# Design review: an antibody Fv against a bacterial Phage protein

The target is Phage protein, from Bacteria; the sequence shown may be a single domain of it.

Target sequence: MLKTFIKRPVKVQAIQFTAENKDAVYSWARTVQSNVYHDRDIEESPILRIPTLEGEMVCLIGDYLIVEPFPTDWRKLYPCKKSIFEQSYDIAESSIQ

Starting design, VH and VL, each numbered sequentially from its own first residue: VH: QVQLQQSGADLVRPGASVKLSCTASGFSIDNSDMHWVKQRPEQGLEWIGRIIPRKGKAKYAPKFQDKATLTADTSSNTAYLQLSSLTSEDTAVYYCGRNGPFSSWGQGTTLTVSS VL: DIVMTQSQKLMSTSVGDRVSITCKASQIVSNRVAWYQQKPGQSPKPLIYLASTRHTGVPDRFTGSGSGTDFTLTINNVQSDDLADYFCLQNYHDPYTFGAGTKLELK

Predicted complex (target, then binder):
């Protein structure tokens, strides 16, 4: 008997990596995933390098860092382009009271 | 299964130009910086430069500033190295690499410049 | 440019030995040093990055150490499969620069 189900939405935690918050985001990111490290791009702009199962990914200024909601391994963070994040996520609603 | 597949060996005449390719699979170059390295037996490994494909911008070692042009096409997931005004000094194996430090290397492209 | 000096061009060793390959930077490079293994006819294989972090799949008999200017790749319990050229790289400052390499061979 095949049945149809709807998956419940999952809230995630994420933070946008910006020039203004770069040091705070880096420090926080390392508390979540200790092998994150910082670097610079060709214009001397700060970047973060995020190890993932697909190898290392780059988090540029403007990108979001997303906390994996159900991690099954050491990977707990992944970067997401600003445009993709803003198409895919909304701010979670505060309590309705 | 991350792979960097480079274009095949090339034999060219002095004064010509050549464009070498490096196609990625298993990841998007849009999430990476891409590097090129030249290897000759007596000169060892020399970093040519890097490109950030998402920004379309490259930076070069001073030695290669007037020799090399790095480009990328994110739609084909391919990075390119163009070498101009070829001389015998450009005879080498050329590697592409993912990120710095280079977590992945292509298999190399042998370029021979011969009259 | 930052010069990476591998003072030993050739090192002879025996299976089971412990070998240390050194690399000295001409300026402080923090921990931004990587190590590569290369065999004839092959592309370089990544071993170590951030001075001491092993790449996935690299045997734990390969260890990296050092910071600032003085860096060491140590191979414990050398195997015949470890006979290769070994290069350091600094990626702290552009241009990235490589050491000239150290060839490891059996006595």
């Amino acid at each position: 008997m095949l049945k149809t189900f709807i998956k419940r939405p999952v809230k995630v935690q994420a933070i946008q990596f910006t020039a203004e918050n770069k040091d705070a985001v880096y420090s926080w990111a390392r508390t979540v995933q200790s092998n994150v490290y910082h670097d610079r791009d060709i214009e001397e702009s700060p970047i973060l390098r995020i190890p993932t199962l697909e190898g290392e990914m780059v988090c540029l200024i403007g990108d979001y860092l997303i906390v994996e909601p159900f991690p099954t391994d050491w990977r707990k963070l992944y970067p997401c382009k600003k445009s993709i994040f803003e198409q895919s996520y909304d701010i979670a609603e505060s309590s309705i009271q | 299964q991350v792979q960097l597949q480079q274009s095949g060996a090339d034999l060219v005449r002095p004064g010509a130009s050549v464009k070498l390719s490096c196609t990625a699979s298993g990841f998007s170059i849009d999430n990476s910086d891409m590097h090129w390295v030249k290897q000759r037996p007596e000169q060892g490994l020399e970093w040519i430069g890097r490109i950030i494909p998402r920004k379309g911008k490259a930076k070069y070692a001073p030695k290669f500033q007037d020799k090399a042009t790095l480009t990328a096409d994110t739609s084909s997931n391919t990075a390119y190295l163009q070498l101009s005004s070829l001389t015998s000094e450009d005879t080498a194996v050329y590697y592409c690499g993912r990120n710095g430090p280079f977590s992945s290397w292509g298999q190399g492209t042998t370029l021979t410049v011969s009259s | 440019d930052i010069v990476m000096t591998q003072s030993q061009k050739l090192m002879s060793t025996s299976v089971g030995d412990r070998v240390s390959i050194t690399c000295k930077a001409s300026q402080i490079v923090s921990n931004r040093v990587a190590w590569y293994q290369q065999k004839p006819g092959q592309s370089p294989k990544p071993l170590i990055y951030l001075a001491s972090t092993r790449h996935t799949g690299v045997p734990d008999r390969f260890t990296g150490s050092g910071s600032g200017t003085d860096f060491t790749l140590t191979i414990n319990n050398v195997q015949s499969d470890d006979l290769a050229d070994y290069f350091c790289l600094q990626n702290y400052h552009d241009p990235y620069t490589f050491g000239a390499g150290t060839k490891l061979e059996l006595k």

All structures and all effects on binding described here came from a structure prediction model; none was measured in a laboratory.

## 1. VH R54->L + VH P101->I

The starting design was the first incumbent. In its CDR-H2, VH R54 lay against target L60 and K81 and formed a salt bridge with target D63. In CDR-H3, VH P101 made only marginal contact with target Y37. This mutant replaced both with aliphatic side chains.

The double mutant was predicted to be a much looser binder of the target than the incumbent, which was kept. The model did not place either new side chain reliably, so no new contacts can be read. Leucine carries no charge and could not have kept the salt bridge to target D63, which probably contributed. The share due to P101->I is unknown.

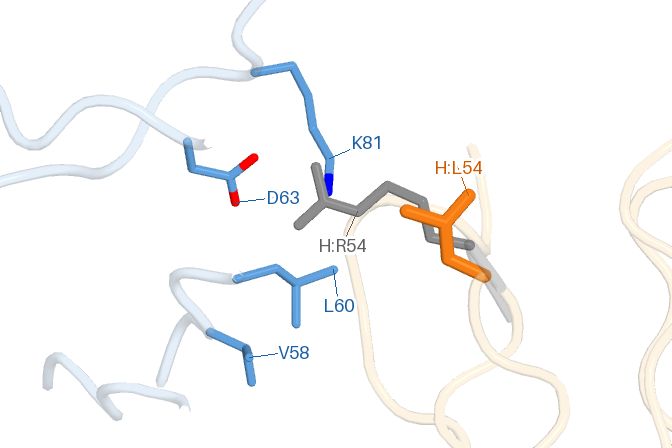
VH R54->L near target V58, L60, D63 and K81, with the old side chain in gray, the new one in orange and the target's residues in blue. In every panel, a dashed line is a polar contact in that particular model; the text goes by what most predictions agree on, which may be fewer bonds.

## 2. VH I52->R + VH K59->Y

Both positions are in CDR-H2. VH I52 rested against target D41 and I42. VH K59 also touched target I42 and paired its charge with target E44. The mutant put a long, charged side chain at 52 and a neutral aromatic one at 59.

Benchmarked against the incumbent, the pair ranked far lower for predicted binding and was dropped. Neither new side chain had a trustworthy position in the model. Tyrosine cannot replace lysine's salt bridge to target E44, a likely part of the loss, but the trial does not separate the two mutations.

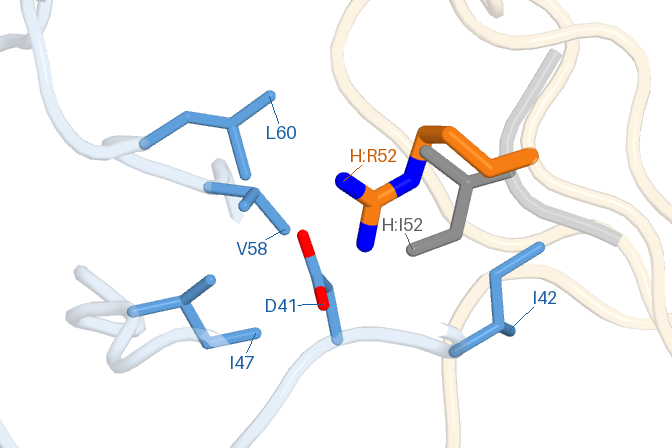
VH I52->R in the region of target D41, I42, I47, V58 and L60.

## 3. VH A58->K + VL Y49->H

VH A58, in CDR-H2, came only marginally close to target I42. VL Y49, a framework residue, lay against target Y37. The mutant added a positive charge at the first position and exchanged a phenol ring for a smaller imidazole at the second.

The two mutations together were expected to weaken the complex with the target, and the incumbent stayed. Directly, little changed: VH K58 was still at the edge of target I42, and VL H49 still touched target Y37. Elsewhere, VH K55 lost its salt bridge to target E43 and VH K59 lost its own to target E44. A further lysine may have disturbed this charged patch, though the contacts do not show which mutation was responsible.

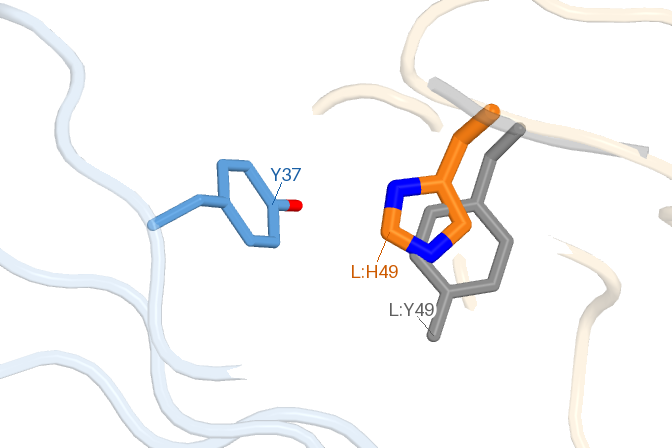
VL Y49->H beside target Y37.

## 4. VH N99->K

In CDR-H3, VH N99 was well connected. It hydrogen-bonded to target R49 and E56, including the backbone of E56, and lay against E56. Lysine is longer and positively charged.

Upon N99->K, the complex was predicted to form far less readily, and the mutation was not kept. The model gave no dependable placement for VH K99. A likely reason is that a long, positive side chain was poorly suited to a spot beside target R49, which is also positive.

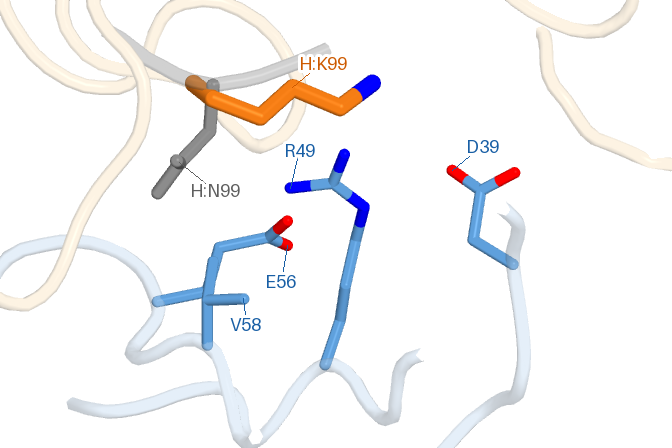
VH N99->K near target D39, R49, E56 and V58.

## 5. VH N99->G + VL Y96->R

The same VH N99, with its hydrogen bonds to target R49 and E56, was now cut back to glycine. In CDR-L3, VL Y96 had no steady contact with the target and became arginine.

Swapped into the incumbent, this pair was predicted to boost binding to the target. The mutant became the new incumbent, carrying both mutations. VH G99 kept only marginal contact with target R49 and E56. VL R96 formed a salt bridge with target D39, although it also sat near the like charge of target R49. The backbone of VH G100 gained a hydrogen bond to target E56, and VL R32 now lay against target Y37. The new salt bridge plausibly outweighed the lost asparagine contacts, but the two mutations were not tested apart.

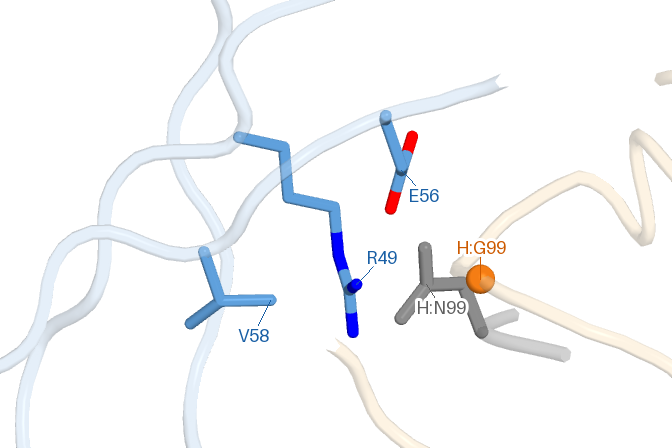
VH N99->G near target R49, E56 and V58.

## 6. VH R54->Y

VH R54 still lay against target L60 and K81 and held its salt bridge with target D63. This mutant tested tyrosine there, alone.

R54->Y likely made the binder much looser than the incumbent, according to the model, and was rejected. VH Y54 kept the contact with target L60 but lost those with D63 and K81. Other contacts went too: the salt bridge from VH D30 to target K81, the hydrogen bond from VH R50 to the backbone of target R40, and the salt bridge from VH K59 to target E44. The simplest inference is that this position needs a positive charge more than it needs an aromatic ring.

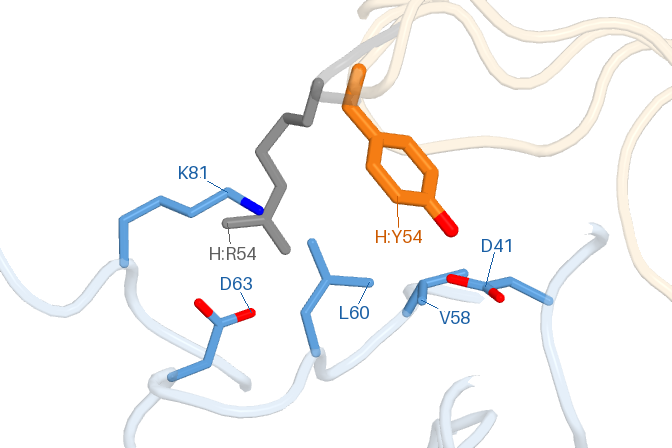
VH R54->Y near target D41, V58, L60, D63 and K81.

## 7. VH D30->E

VH D30, in CDR-H1, formed a salt bridge with target K81. Glutamate has the same charge and one more methylene group.

The D30->E mutant was predicted to be about as tight a binder as the incumbent, so the incumbent was retained. VH E30 kept the salt bridge with target K81, and VH S32 gained a hydrogen bond to the backbone of target E56. Preserving the negative charge probably explains why so little changed.

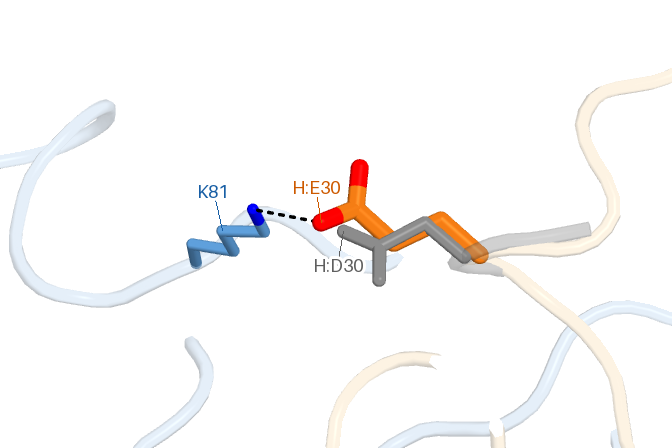
VH D30->E beside target K81.

## 8. VH K59->D + VL L50->I

VH K59 touched target I42 and formed a salt bridge with target E44. In CDR-L2, VL L50 lay against target Y37. The mutant reversed the charge at the first position and made a subtle change of shape at the second.

Against the incumbent, the pair ranked far lower for predicted binding and was not carried forward. VH D59 still touched target I42, and VL I50 still touched target Y37, but the salt bridge to E44 was gone. Placing a negative charge where a lysine had paired with a glutamate is the likelier cause, although L50->I was not isolated.

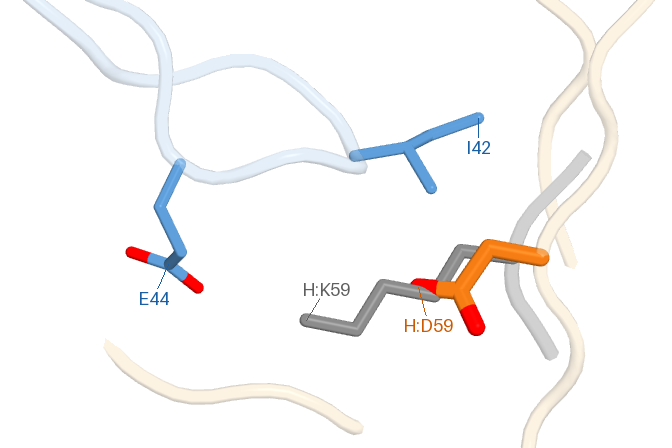
VH K59->D near target I42 and E44.

## 9. VH I52->L

VH I52 was in contact with target D41 and I42. Leucine has the same size and greasy character but branches differently.

I52->L was expected to strengthen the complex with the target, and it joined the incumbent. VH L52 stayed against target D41 and exchanged I42 for L60. VH S32 also gained a hydrogen bond to the backbone of target E56. Leucine's different shape may simply have suited this surface better.

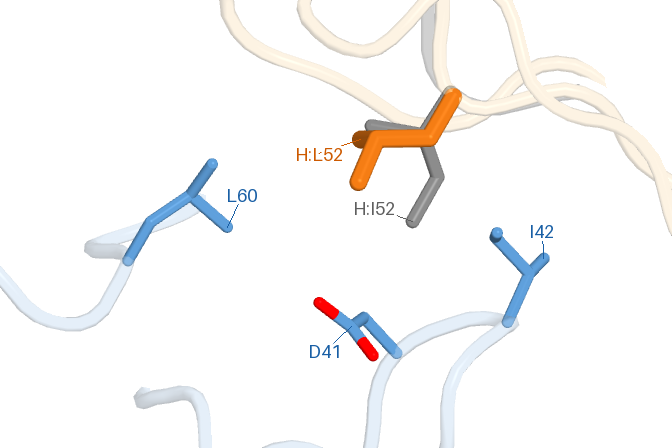
VH I52->L near target D41, I42 and L60.

## 10. VH G99->S

The incumbent's VH G99 made only marginal contact with target R49 and E56. Serine restored a small polar side chain.

Upon G99->S, the complex was predicted to form less readily, and glycine was kept. This was despite apparent gains: VH S99 hydrogen-bonded to the backbone of target E56 and lay against that residue, while VL Y49 gained a hydrogen bond to target N35. VH D33 also no longer sat close to the like charge of E56. The contacts do not explain the result.

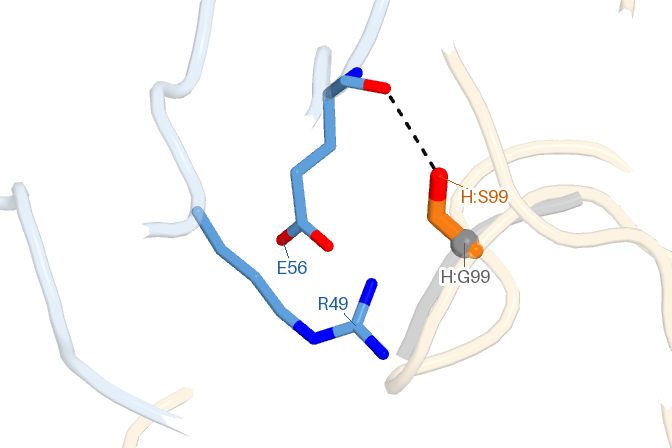
VH G99->S near target R49 and E56.

## 11. VH D33->Y

VH D33, in CDR-H1, formed a salt bridge with target R49, though it also sat near the like charge of target E56. Tyrosine replaced the small acid with a large, neutral ring.

Swapped into the incumbent, D33->Y was predicted to impair binding to the target severely, and it was discarded. VH Y33 spread over target I42, R49 and V58, and the backbone of VH V2 gained a hydrogen bond to target E54. In return, VH R50 lost its hydrogen bond to the backbone of target R40 and its contact with I42, and VH L52 left target D41. Losing the charge pair with R49, along with crowding by the larger ring, probably outweighed the new contacts.

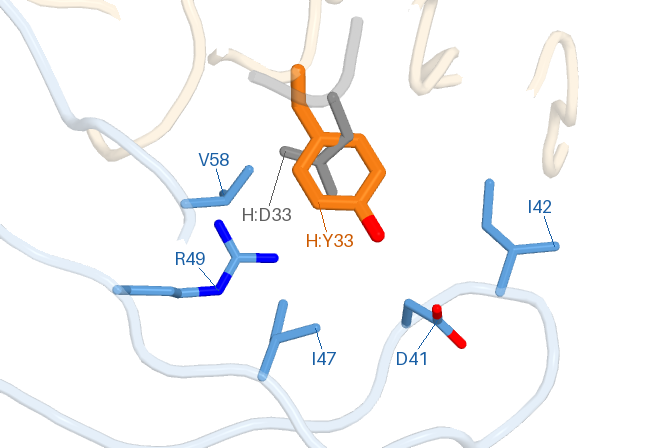
VH D33->Y near target D41, I42, I47, R49 and V58.

## 12. VH S103->E

VH S103, in CDR-H3, was only marginally in contact with target E56. Glutamate is longer and negatively charged.

S103->E likely made the binder tighter than the incumbent, by the model's estimate, and it was carried forward. VH E103 lay against target G55 and E56 and hydrogen-bonded to the backbone of E56. VL Y49 gained a hydrogen bond to target N35, which VL L50 now also touched, while VH S32 lost its hydrogen bond to the backbone of E56. The longer side chain's extra reach probably mattered more than its having the same charge as E56.

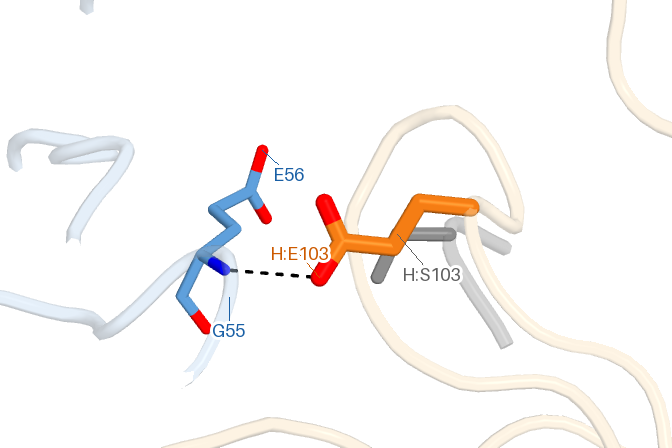
VH S103->E near target G55 and E56.

## 13. VL T53->I

VL T53, in CDR-L2, had no steady contact with the target. Isoleucine made the position bulkier and greasier.

The T53->I mutant was predicted to bind about as tightly as the incumbent, which stayed in place. VL I53 came only marginally close to target N35. That polar neighbor probably offered a greasy side chain little to gain.

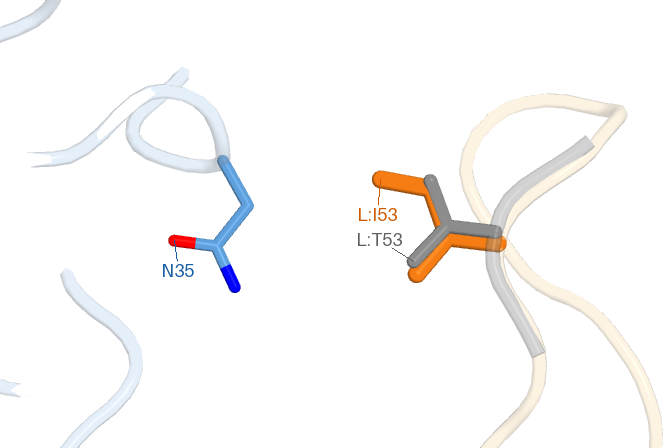
VL T53->I near target N35.

## 14. VH S28->N + VL V29->I

VH S28 is in CDR-H1 and VL V29 in CDR-L1. Neither had a steady contact with the target, and both changes were modest in size.

Benchmarked against the incumbent, the pair ranked about equally for predicted binding and was not adopted. Neither new residue reached the target, although VH L52 gained contact with target I42. Positions this far from the target probably have little direct influence.

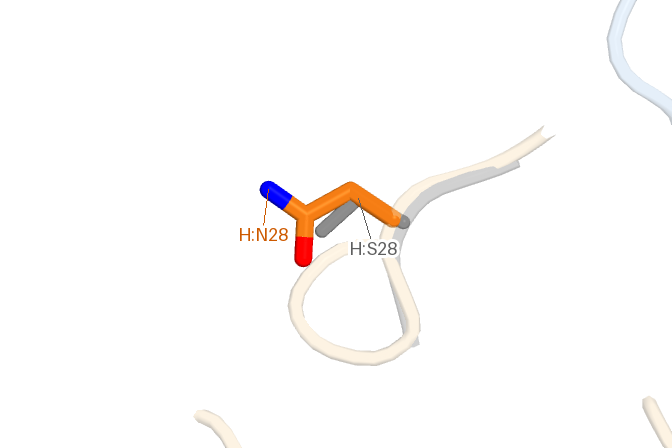
VH S28->N, with no target residue close enough to be drawn.

## 15. VL N91->D

VL N91, in CDR-L3, made marginal contact with target Y37 and D39. Aspartate is nearly the same size but negatively charged.

N91->D was expected to leave the complex with the target about unchanged, and asparagine was kept. VL D91 had no steady contact of its own. Elsewhere, VH D30 now lay against target K81, VH S32 hydrogen-bonded to the backbone of target E56, and VH L52 touched target I42. Against that, VH R50 lost its hydrogen bond to the backbone of target R40, and VH K57 lost its salt bridge with target E43. These shifts may roughly have canceled out.

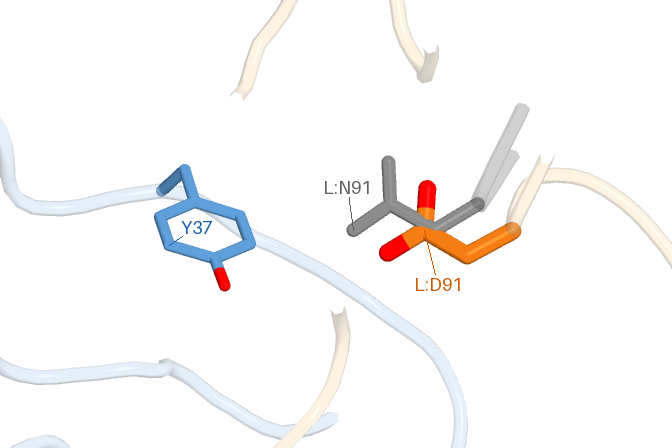
VL N91->D near target Y37.

## 16. VH D30->Y + VH R54->M

VH D30 held its salt bridge with target K81. VH R54 paired with target D63 and lay against L60 and K81, despite the like charge of K81. The mutant removed both charges.

Upon these two mutations, the complex was predicted to form less readily, and the incumbent remained. VH Y30 hydrogen-bonded to target K81 and lay against it, while VH M54 touched target V58 and L60. There were further gains around VH L52, VH K55 and VL Y92, but VH R50 lost its hydrogen bond to the backbone of target R40. Methionine could not keep the salt bridge to D63, a likely part of the cost, though the mutations were not separated.

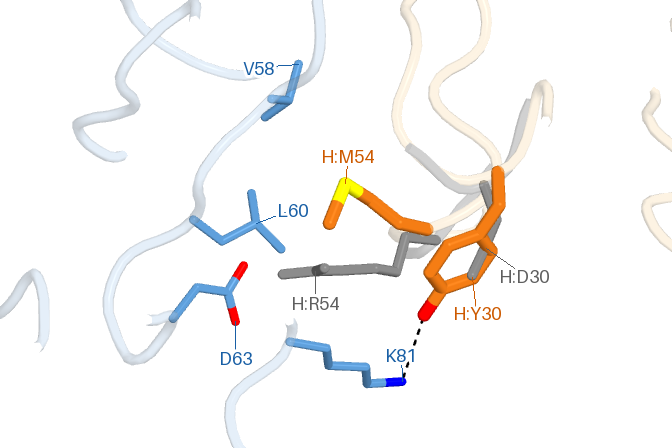
VH D30->Y and VH R54->M near target V58, L60, D63 and K81.

## 17. VL H93->N

VL H93, in CDR-L3, had no steady contact with the target. Asparagine is smaller and polar.

Swapped into the incumbent, H93->N was predicted not to alter binding to the target appreciably, and it was not carried forward. VL N93 did form a hydrogen bond with target R40. One new polar contact was probably too small a gain to register.

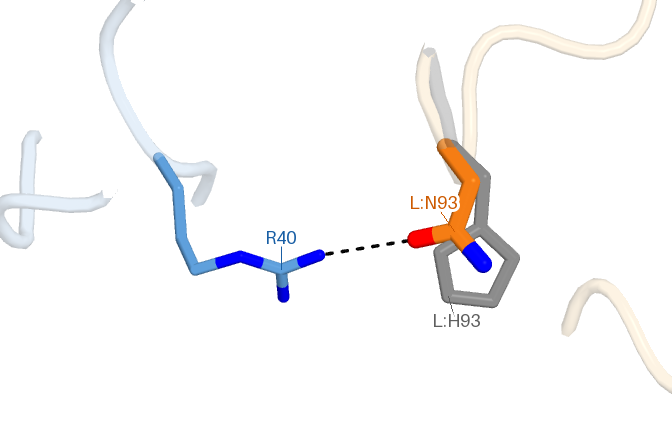
VL H93->N near target R40.

## 18. VL L50->M + VL N91->K

VL L50 lay against target N35 and Y37, and VL N91 was marginally close to target Y37 and D39. The mutant combined a more flexible greasy side chain with a positive one.

The pair likely made the binder looser than the incumbent, as modelled, and was rejected. VL M50 kept target Y37 but lost N35, and VL K91 made no steady contact. VL R32 gained a salt bridge with target D39 but left Y37, while VH K57 lost its salt bridge with target E43. The poorer fit of methionine against N35 may have contributed; the effect of N91->K remains unresolved.

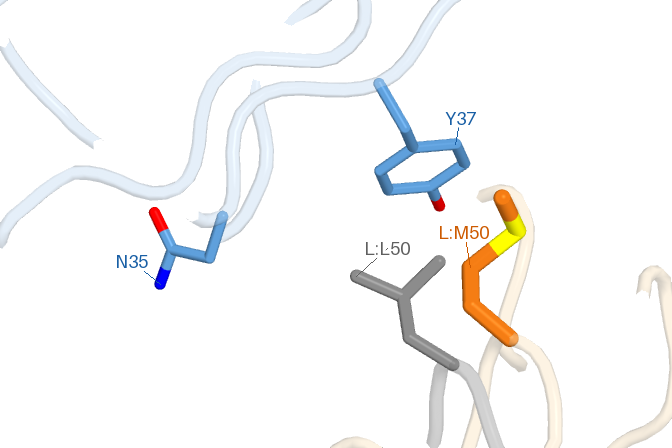
VL L50->M near target N35 and Y37.

## The final design

The best design overall was the mutant from trial 12, which combined VH N99->G, VL Y96->R, VH I52->L and VH S103->E. It was predicted to bind far better than the starting design.

Final design, VH and VL: VH: QVQLQQSGADLVRPGASVKLSCTASGFSIDNSDMHWVKQRPEQGLEWIGRILPRKGKAKYAPKFQDKATLTADTSSNTAYLQLSSLTSEDTAVYYCGRGGPFESWGQGTTLTVSS VL: DIVMTQSQKLMSTSVGDRVSITCKASQIVSNRVAWYQQKPGQSPKPLIYLASTRHTGVPDRFTGSGSGTDFTLTINNVQSDDLADYFCLQNYHDPRTFGAGTKLELK

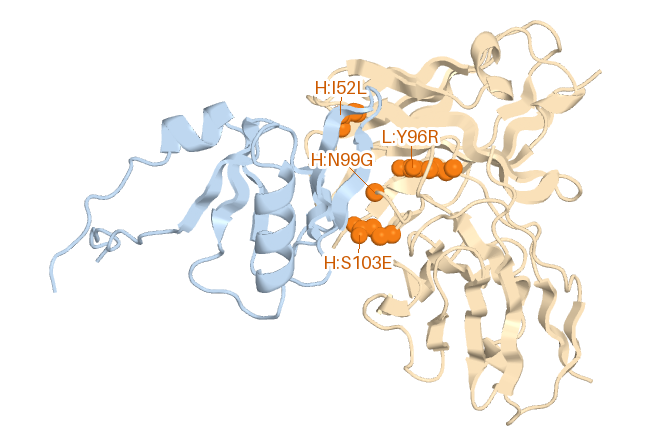
The whole final complex, with the target in pale blue, the binder in pale orange and the side chains that differ from the start as orange spheres.

## What this target wants from a binder

The predictions favor a binder that matches the target's charges. In CDR-H2, position 54 should stay arginine, opposite target D63: leucine, tyrosine and methionine all ranked lower, though only tyrosine was tested alone. Position 59 favors lysine, opposite target E44; tyrosine and aspartate both did badly, each alongside another mutation. VH K55 and K57 face target D41 and E43 and were never varied, so keeping them is the cautious choice.

CDR-H1 needs acids. VH D33 pairs with target R49, and a bulky tyrosine there was predicted to be very costly. At position 30, opposite target K81, aspartate and glutamate were interchangeable.

Between these charges, VH 52 wants a greasy side chain, with leucine predicted to be better than isoleucine. Arginine there belonged to a pair that failed badly. In CDR-H3, position 99 favors glycine: serine ranked lower than glycine, and lysine far lower than the original asparagine. Glycine's own gain was never separated from that of VL R96. Position 103 favors a glutamate long enough to reach the backbone of target E56.

On VL, arginine at 96 can pair with target D39, and leucine at 50 is the safer choice beside target N35 and Y37, though its replacements were only tested in pairs. Small changes at VL 53, 91 and 93 mattered little. Above all, the predictions advise against removing or reversing a charge that already has a partner, and against judging a mutation by its new contacts alone: VH G99->S and D33->Y both gained contacts and still ranked lower.